# Nanobody substitutions against a Lactobacillales acetyltransferase

A strand-borne phenylalanine with glutamates nearby marked this site on ribosomal protein S18-alanine N-acetyltransferase from Lactobacillales. Every structure here was computed, and every binding outcome was inferred from those models rather than measured.

Target sequence: MQIDHLDYQWAKTQDSKDLGKMATDIHASLHQAFSTDLSWSANAIDASLNNPYHHFFIMRDPANLEIVGLAHFQLIFDEVELFNIAILPDYRRQGLSYRLLEEALLYFAQNKGKLVTLEVRSRNQAARQLYEKLAFKQIASRPNYYPVDLDDAIIYQRNLLDKI

Starting nanobody: EVQLVESGGGVVQPGGSLRLSCAASGFTIRDSFMSWVRQAPGKGPEWVSSILVKDGRTLYADSVKGRFTISRDNSKNTLYLQMNSLRPEDTALYYCAKEDRGQGPFLVYSSQGTLVTVSS

Computed backbone of the complex, before any changes:
């Protein structure tokens, strides 16, 4: 698997057509990774690619160059927020989320990041175990945070000076 | 259901002002990263401004810094964009957006946006 980092410096080298194509490809992959109808806009992803604070890490299968995973972060000063991570269903249970996050965390540690924060559904035990394996620690919860199912949000945080 | 409804667009002369509103339902604006994005005719979308969850810091694209102000009213669950000193290049369809986090992939909700036209 090949991991590419798409940030604002990369986006500035692209014309608007190429950014739009990438946003469409990312949108298609995210739609595929989640089994529900999601109101995600390729337009919003395009805007995020061209945002100086946003970082995308794209994982591709080298056999067909298909986007099989991605992680989306925000870095402001020394604070990192994980917004989304997704692996296509057929590529799950192969440690790809761990590899993708490990690559991203290394990048942020080398690029002035000190603290990574994320939110996850309390009931998402697989994701919580992944984050704990990557040395994230629960620091808070927000009751009934998610609409519809009213699940709690668990807030995890990792200091990037910590070893895995 | 998460919904975002933009309003406040219109036609204005160069140098004029408008205030855009984004009424949110199905989630709490206070607890969400919120942004304004615009798309000019024939161009790709452009990030305009964001307001951060924890400390309420505001971020602006260089093209609007000093002229636009993002804010929110938590009691009305509404996001605002105050646009002053408007220029013809600010002509665009303006959307508000919710940035989702964690394993939930709700990045953006927008119905249709609100059109701002700056012309003589």
């Amino acid at each position: 698997m090949q991991i590419d980092h798409l940030d604002y410096q990369w986006a500035k080298t692209q014309d608007s057509k190429d950014l739009g194509k990438m946003a469409t490809d990312i949108h298609a992959s995210l739609h595929q990774a989640f089994s529900t109808d999601l109101s995600w806009s390729a337009n919003a992803i395009d805007a995020s690619l061209n945002n100086p604070y946003h970082h995308f890490f794209i994982m591709r299968d080298p056999a067909n160059l298909e986007i099989v995973g991605l992680a989306h972060f925000q870095l402001i000063f020394d604070e990192v927020e994980l917004f989304n991570i997704a692996i296509l269903p057929d590529y799950r249970r192969q440690g790809l989320s761990y590899r993708l996050l490990e690559e991203a965390l290394l990048y942020f540690a080398q690029n002035k990041g000190k603290l990574v924060t994320l939110e996850v559904r309390s009931r998402n035990q697989a994701a919580r175990q992944l984050y704990e394996k990557l040395a994230f620690k629960q620091i808070a919860s927000r009751p009934n945070y998610y609409p519809v199912d009213l699940d709690d949000a668990i807030i995890y945080q990792r200091n990037l000076l910590d070893k895995i | 259901e998460v919904q975002l409804v933009e309003s406040g667009g219109g036609v204005v002369q160069p140098g004029g002002s408008l205030r855009l509103s984004c009424a949110a339902s199905g989630f709490t604006i206070r607890d969400s990263f919120m942004s304004w994005v615009r798309q000019a005719p024939g161009k790709g979308p452009e990030w305009v401004s964001s307001i951060l969850v924890k400390d309420g810091r505001t971020l602006y694209a260089d093209s609007v810094k000093g002229r636009f102000t993002i804010s929110r009213d938590n009691s009305k669950n509404t996001l605002y964009l105050q646009m002053n000193s408007l220029r013809p290049e600010d002509t665009a369809l303006y959307y508000c957006a919710k940035e989702d986090r964690g394993q939930g992939p709700f990045l953006v909700y927008s119905s249709q946006g609100t059109l701002v036209t700056v012309s003589s």

Residues are numbered sequentially along each chain, not by an antibody scheme. In the starting model, binder Phe33, Glu99 and Arg101 gathered around target Phe83, while framework residues Pro45 and Trp47 lay along the target segment from Asn43 to Tyr53. Each trial modified the best design so far, the incumbent, and was compared with it.

## Asp100 to Val

Changing binder Asp100 to Val in CDR3 left predicted binding about the same. Both side chains only grazed target Phe83 and Asn84, suggesting that the charge contributed little. Binder Asp31 lost its backbone hydrogen bond to target Tyr145, and the substitution was not kept.

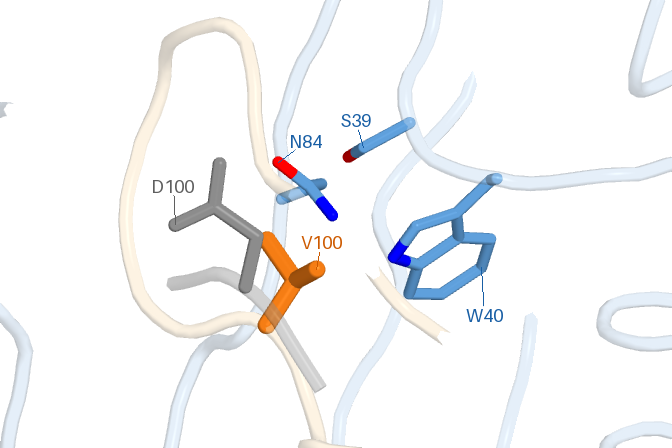
Asp100 to Val near target Ser39, Trp40 and Asn84, with the old side chain gray, the new one orange and target residues blue. These views use one predicted model apiece and draw its polar contacts as dashes; the text goes by what most predictions agree on, which may be fewer bonds.

## Glu99 to Arg

Substituting binder Glu99 to Arg in CDR3 caused a large predicted loss. Glutamate had rested against target Phe83, whereas the variant could not be placed reliably, leaving no contacts to explain the result. Glu99 stayed.

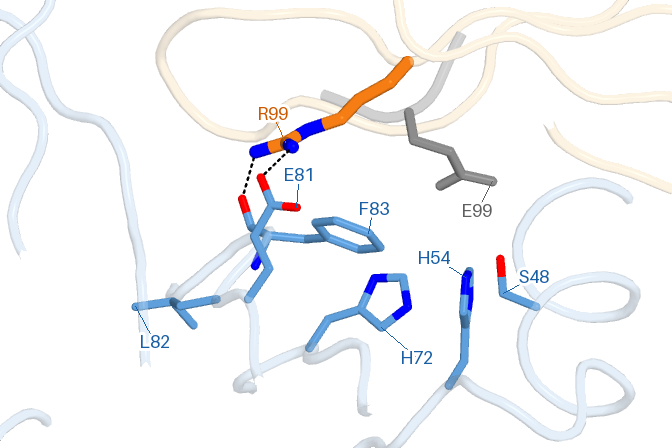
Glu99 to Arg, with target His72, Glu81 and Phe83.

## Phe106 to Ile

Binder Phe106 to Ile was predicted to be harmless. Phenylalanine had touched target loop residue Leu38, while isoleucine met target Leu30, Phe56 and His72 in a different pose. Trading one largely hydrophobic contact for another apparently offered no advantage, and the incumbent remained.

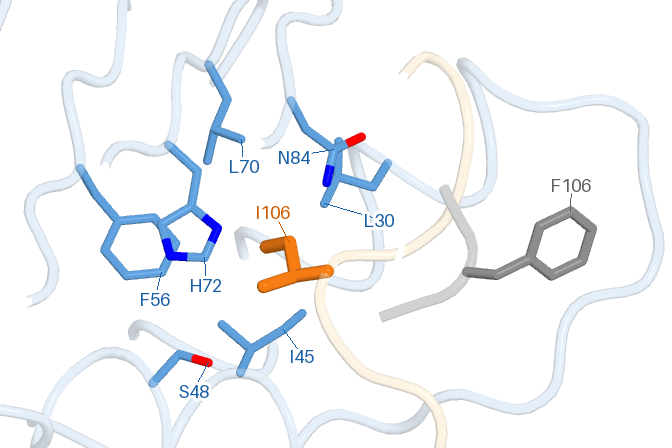
Phe106 to Ile near target Leu30, Phe56 and His72, with the old binder overlaid on the new pose.

## Phe33 to Gln

With binder Phe33 to Gln in CDR1, predicted binding was much stronger. The ring had lain against target Gln74, Glu81 and Phe83; the amide instead hydrogen-bonded to Gln74. Binder Phe106 also gained contact with target Phe34. A polar partner probably suited this partly polar strand surface better than an aromatic ring. Gln33 was carried forward.

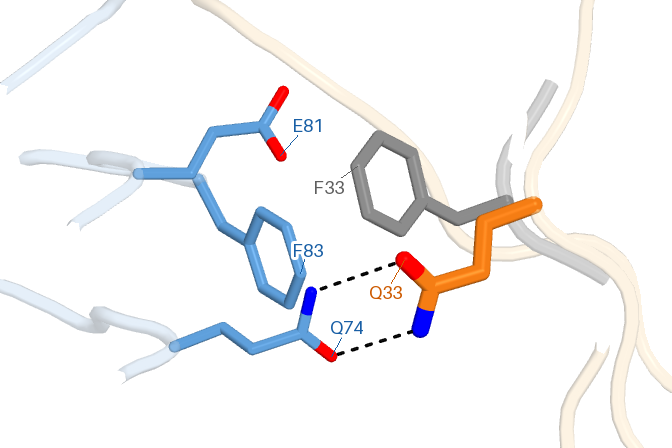
Phe33 to Gln beside target Gln74, Glu81 and Phe83.

## Gly102 to Ser and Tyr109 to Arg

Together, binder Gly102 to Ser and Tyr109 to Arg had a negative predicted effect. Glycine's main-chain hydrogen bond with target Phe83 gave way to serine contact with target Tyr146. Arg109 brushed target Trp40, whereas tyrosine had lacked a steady partner, and binder Phe106 left target Phe34. Glycine's flexibility may have allowed the backbone pairing, but this trial could not separate the substitutions. Neither was kept.

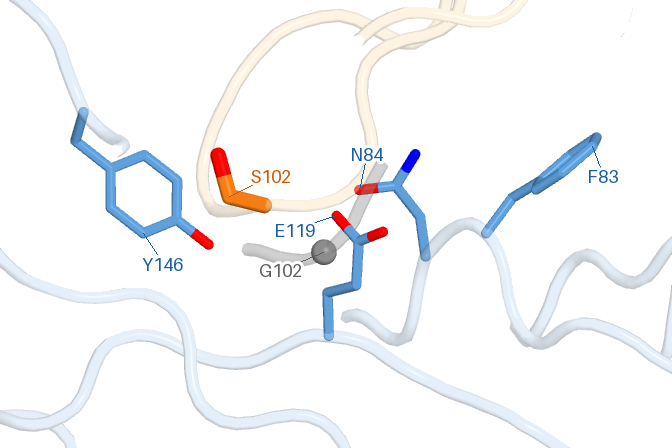
Gly102 to Ser, with target Phe83, Asn84, Glu119 and Tyr146.

## Val108 to Tyr

The predicted effect of binder Val108 to Tyr was neutral. In the incumbent, valine only skimmed target Ser39. Tyrosine reached target Trp40 and Ala44, and binder Leu107 gained a backbone hydrogen bond to that tryptophan. Losing the contact between binder Phe106 and target Phe34 may have offset these additions. The incumbent was unchanged.

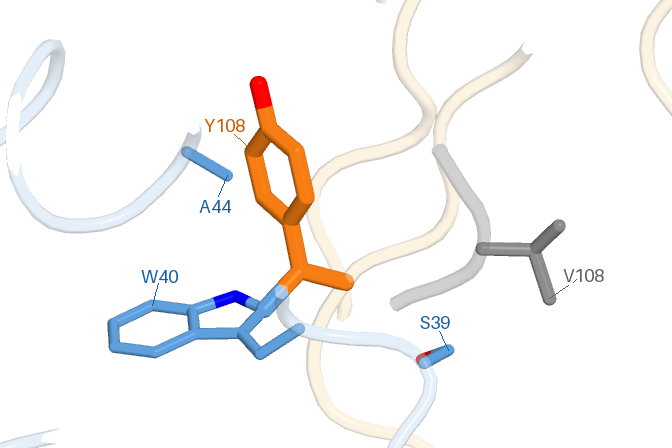
Val108 to Tyr near target Ser39, Trp40 and Ala44, with the old binder overlaid on the new pose.

## Gln33 to Leu

Binder Gln33 to Leu made predicted binding much weaker. Leucine leaned on target Phe83 but gave up the hydrogen bond to target Gln74, and binder Phe106 lost target Phe34. Both leucine and phenylalanine thus fared far worse than glutamine, suggesting that hydrogen bonding mattered more here than hydrophobic contact. Gln33 was retained.

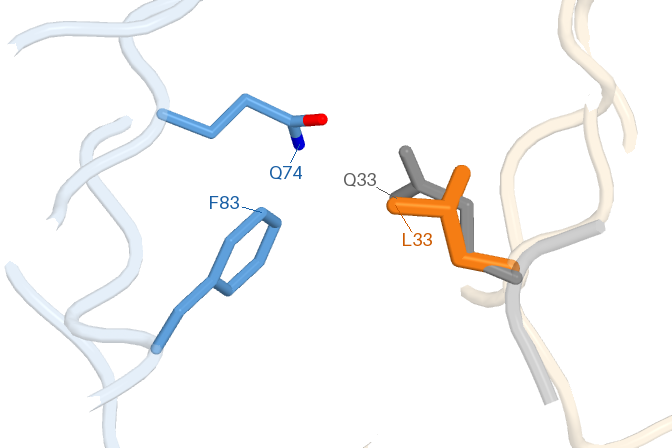
Gln33 to Leu beside target Gln74 and Phe83.

## Lys54 to Arg

Changing binder Lys54 to Arg in CDR2 made little predicted difference. Lysine's salt bridge with target Glu79 was replaced by bridges to Glu81 and Glu119 and contact with Thr117. However, arginine approached the like-charged target Arg142, and binder Gln103 lost its hydrogen bond to target Tyr131. These effects plausibly cancelled, and lysine stayed.

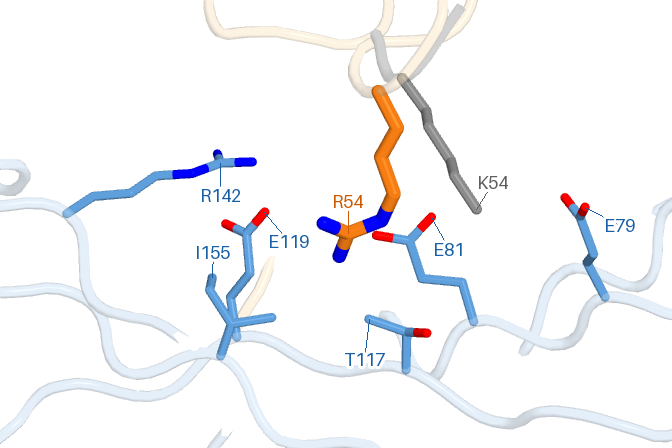
Lys54 to Arg among target Glu79, Glu81, Glu119 and Arg142.

## Val53 to Pro and Val108 to Tyr

Combining binder Val53 to Pro with Val108 to Tyr produced a predicted gain. Position 53 in CDR2 had no steady target contact before or after. Where Val108 had grazed target Ser39, tyrosine made a backbone hydrogen bond to it and settled against target Trp40 and Ala44. Binder Tyr95 gained a hydrogen bond to target Asn43, although binder Val37 left target Ala47 and binder Lys54 neared target Arg142.

Because Tyr108 alone had been neutral, proline may have helped indirectly, perhaps by restricting its loop's shape. Both substitutions entered the incumbent.

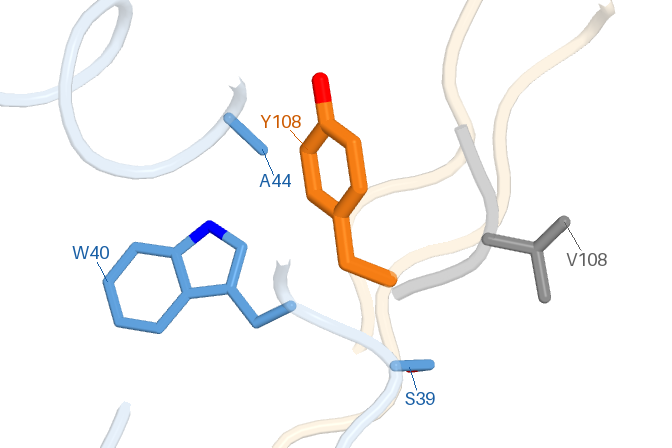
Val108 to Tyr beside target Ser39, Trp40 and Ala44.

## Arg101 to Tyr and Gly102 to Phe

Binder Arg101 to Tyr with Gly102 to Phe was predicted to be very harmful. Arginine had formed a salt bridge with target Glu81, and glycine's backbone had bonded to target Phe83 and Asn84. The variant had no dependable pose, so lost charge and crowding were only possible explanations. The pair was discarded.

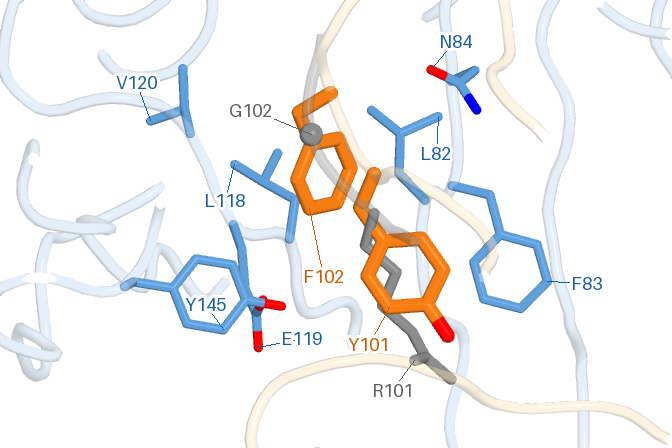
Arg101 to Tyr and Gly102 to Phe, with target Phe83, Asn84, Glu119 and Tyr145.

## Arg101 to Phe

A large predicted loss followed binder Arg101 to Phe. The ring preserved contact with target Glu81, Phe83 and Glu119 but could not form the Glu81 salt bridge. Binder Val2, Asp31 and Tyr95 also lost their respective contacts with target Pro147, Tyr145 and Asn43. Filling this acidic site apparently could not replace matching its charge, and Arg101 stayed.

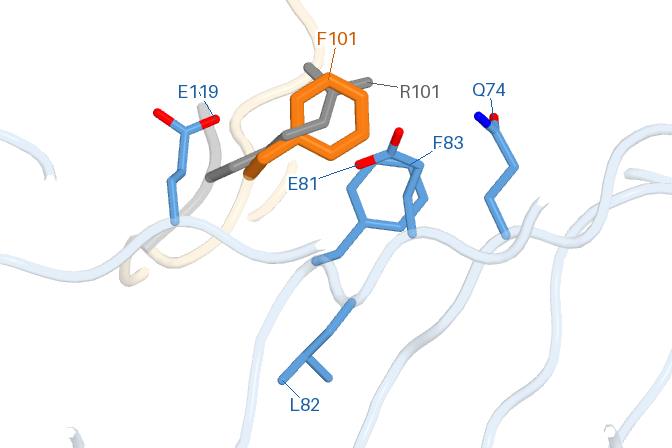
Arg101 to Phe among target Glu81, Phe83 and Glu119.

## Lys54 to Arg alongside Pro53 and Tyr108

In this background, binder Lys54 to Arg was predicted to be helpful. Both residues sat near the positive target Arg142, so the contacts did not explain the gain. Arg54 was adopted. Its earlier neutral result suggested that its value depended on the surrounding design.

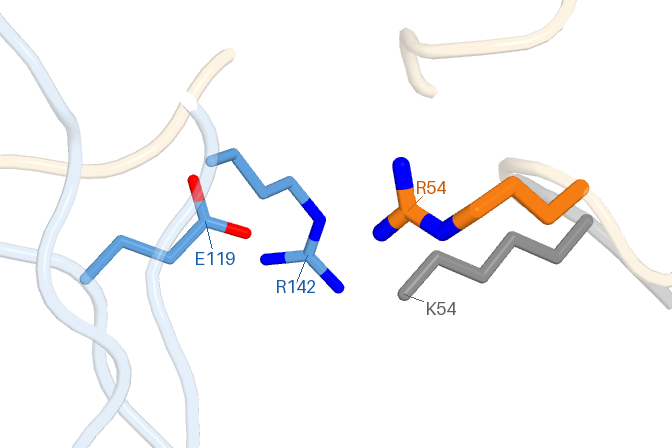
Lys54 to Arg near target Glu119 and Arg142.

## Tyr109 to Arg

On its own, binder Tyr109 to Arg weakened predicted binding. Tyrosine now rested on target Ser39, which arginine scarcely reached. Binder Gln103 lost its contacts with target Val120 and Tyr131, including the hydrogen bond. New contacts elsewhere, such as a backbone bond from binder Gly102 to target Asn84, evidently did not compensate. Tyr109 remained.

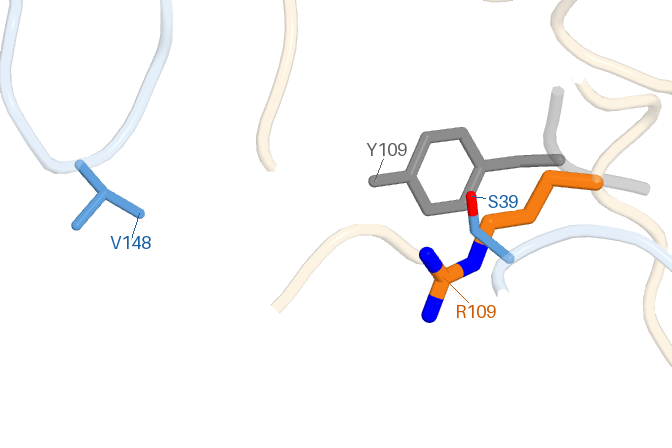
Tyr109 to Arg, with target Ser39 and Val148.

## Tyr108 to Val

Reverting binder Tyr108 to Val had a negative predicted effect. Valine still bonded through its backbone to target Ser39 and touched Trp40, but lost the main-chain pairing with target Trp40 and contact with Ala44. This supported a contribution from tyrosine in this background, possibly through its longer reach, and it was kept.

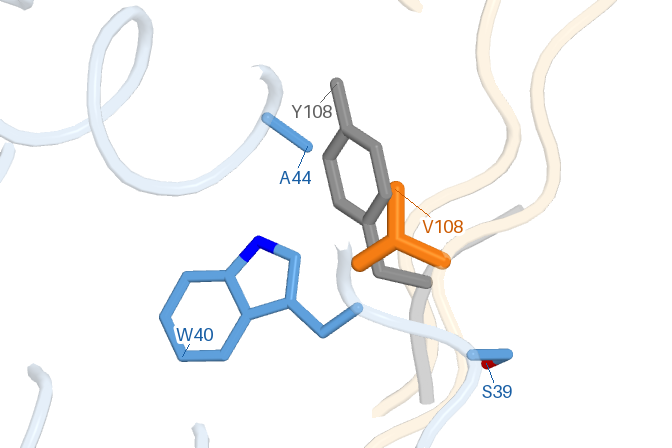
Tyr108 to Val beside target Ser39, Trp40 and Ala44.

## Arg101 to Pro

Predicted binding was far weaker after binder Arg101 to Pro. Proline touched target Glu81 and Phe83 but lost the salt bridge and the contact with target Glu119. Binder Asp31 also lost its backbone bond to target Tyr145. As with phenylalanine, missing positive charge was a likely cause, and the incumbent stood.

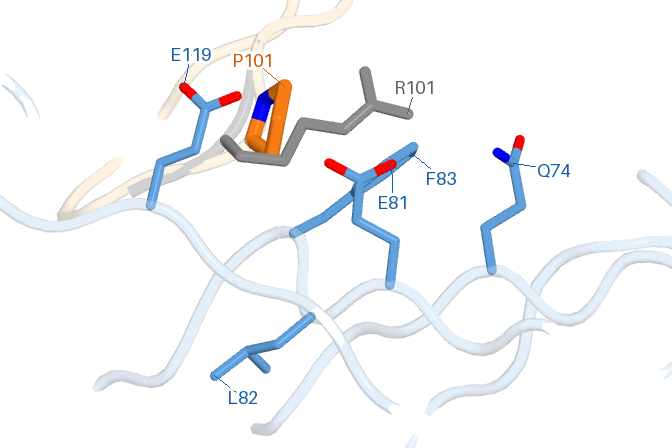
Arg101 to Pro among target Glu81, Phe83 and Glu119.

## Gln103 to Ile and Pro105 to Ala

Pairing binder Gln103 to Ile with Pro105 to Ala brought a large predicted loss. Isoleucine kept contact with target Ile85 and reached Phe34, but lost Val120 and the hydrogen-bond partner Tyr131. Proline had fitted against target Phe34, Thr36 and Leu38 with backbone bonds to Ser39; alanine merely brushed Leu38, Trp40 and Asn84. Binder Tyr108 also lost contacts with target Ser39 and Trp40. Neither substitution could be blamed alone, and both were dropped.

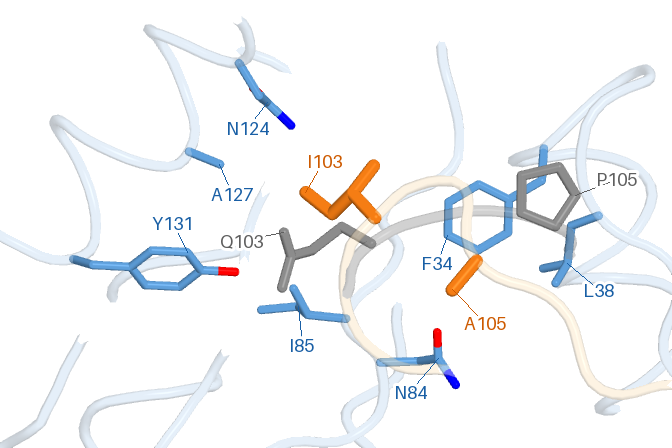
Gln103 to Ile and Pro105 to Ala, with target Phe34, Leu38, Ile85 and Tyr131.

## What this target wanted from a binder

The best design combined Phe33 to Gln, Val53 to Pro, Lys54 to Arg and Val108 to Tyr. Its predicted binding was far stronger than the starting nanobody's, and its interface was modelled confidently.

Final sequence: EVQLVESGGGVVQPGGSLRLSCAASGFTIRDSQMSWVRQAPGKGPEWVSSILPRDGRTLYADSVKGRFTISRDNSKNTLYLQMNSLRPEDTALYYCAKEDRGQGPFLYYSSQGTLVTVSS

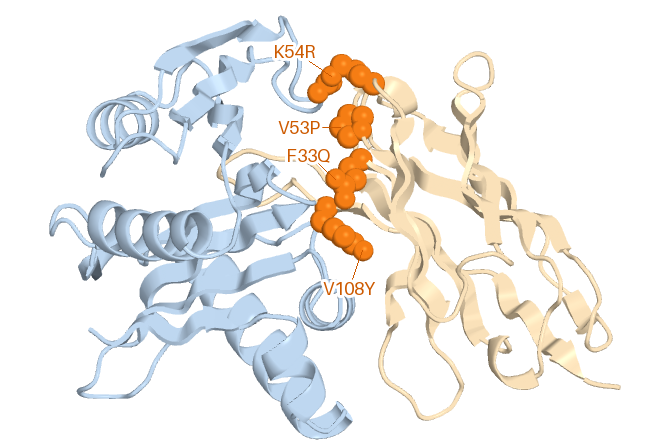
The final complex, with the target pale blue, the binder pale orange and the substituted side chains as orange spheres.

Along the target's strands, the predictions favored polar complementarity: binder Gln33 hydrogen-bonding to target Gln74, binder Arg101 forming a salt bridge with target Glu81, and binder Gly102 pairing with the backbone of target Phe83. Nearby, the favored design placed Gln103 against target Tyr131, Pro105 on the target loop around Leu38, and Tyr108 and Tyr109 around target Ser39 and Trp40. Binder Pro53 was tested only with Tyr108, and Arg54 helped only once both were present.

The predictions disfavored hydrophobic replacements at binder positions 33 and 101, and arginine at 99 or 109. They also favored leaving Gly102, Gln103 and Pro105 intact, although that evidence came only from paired substitutions.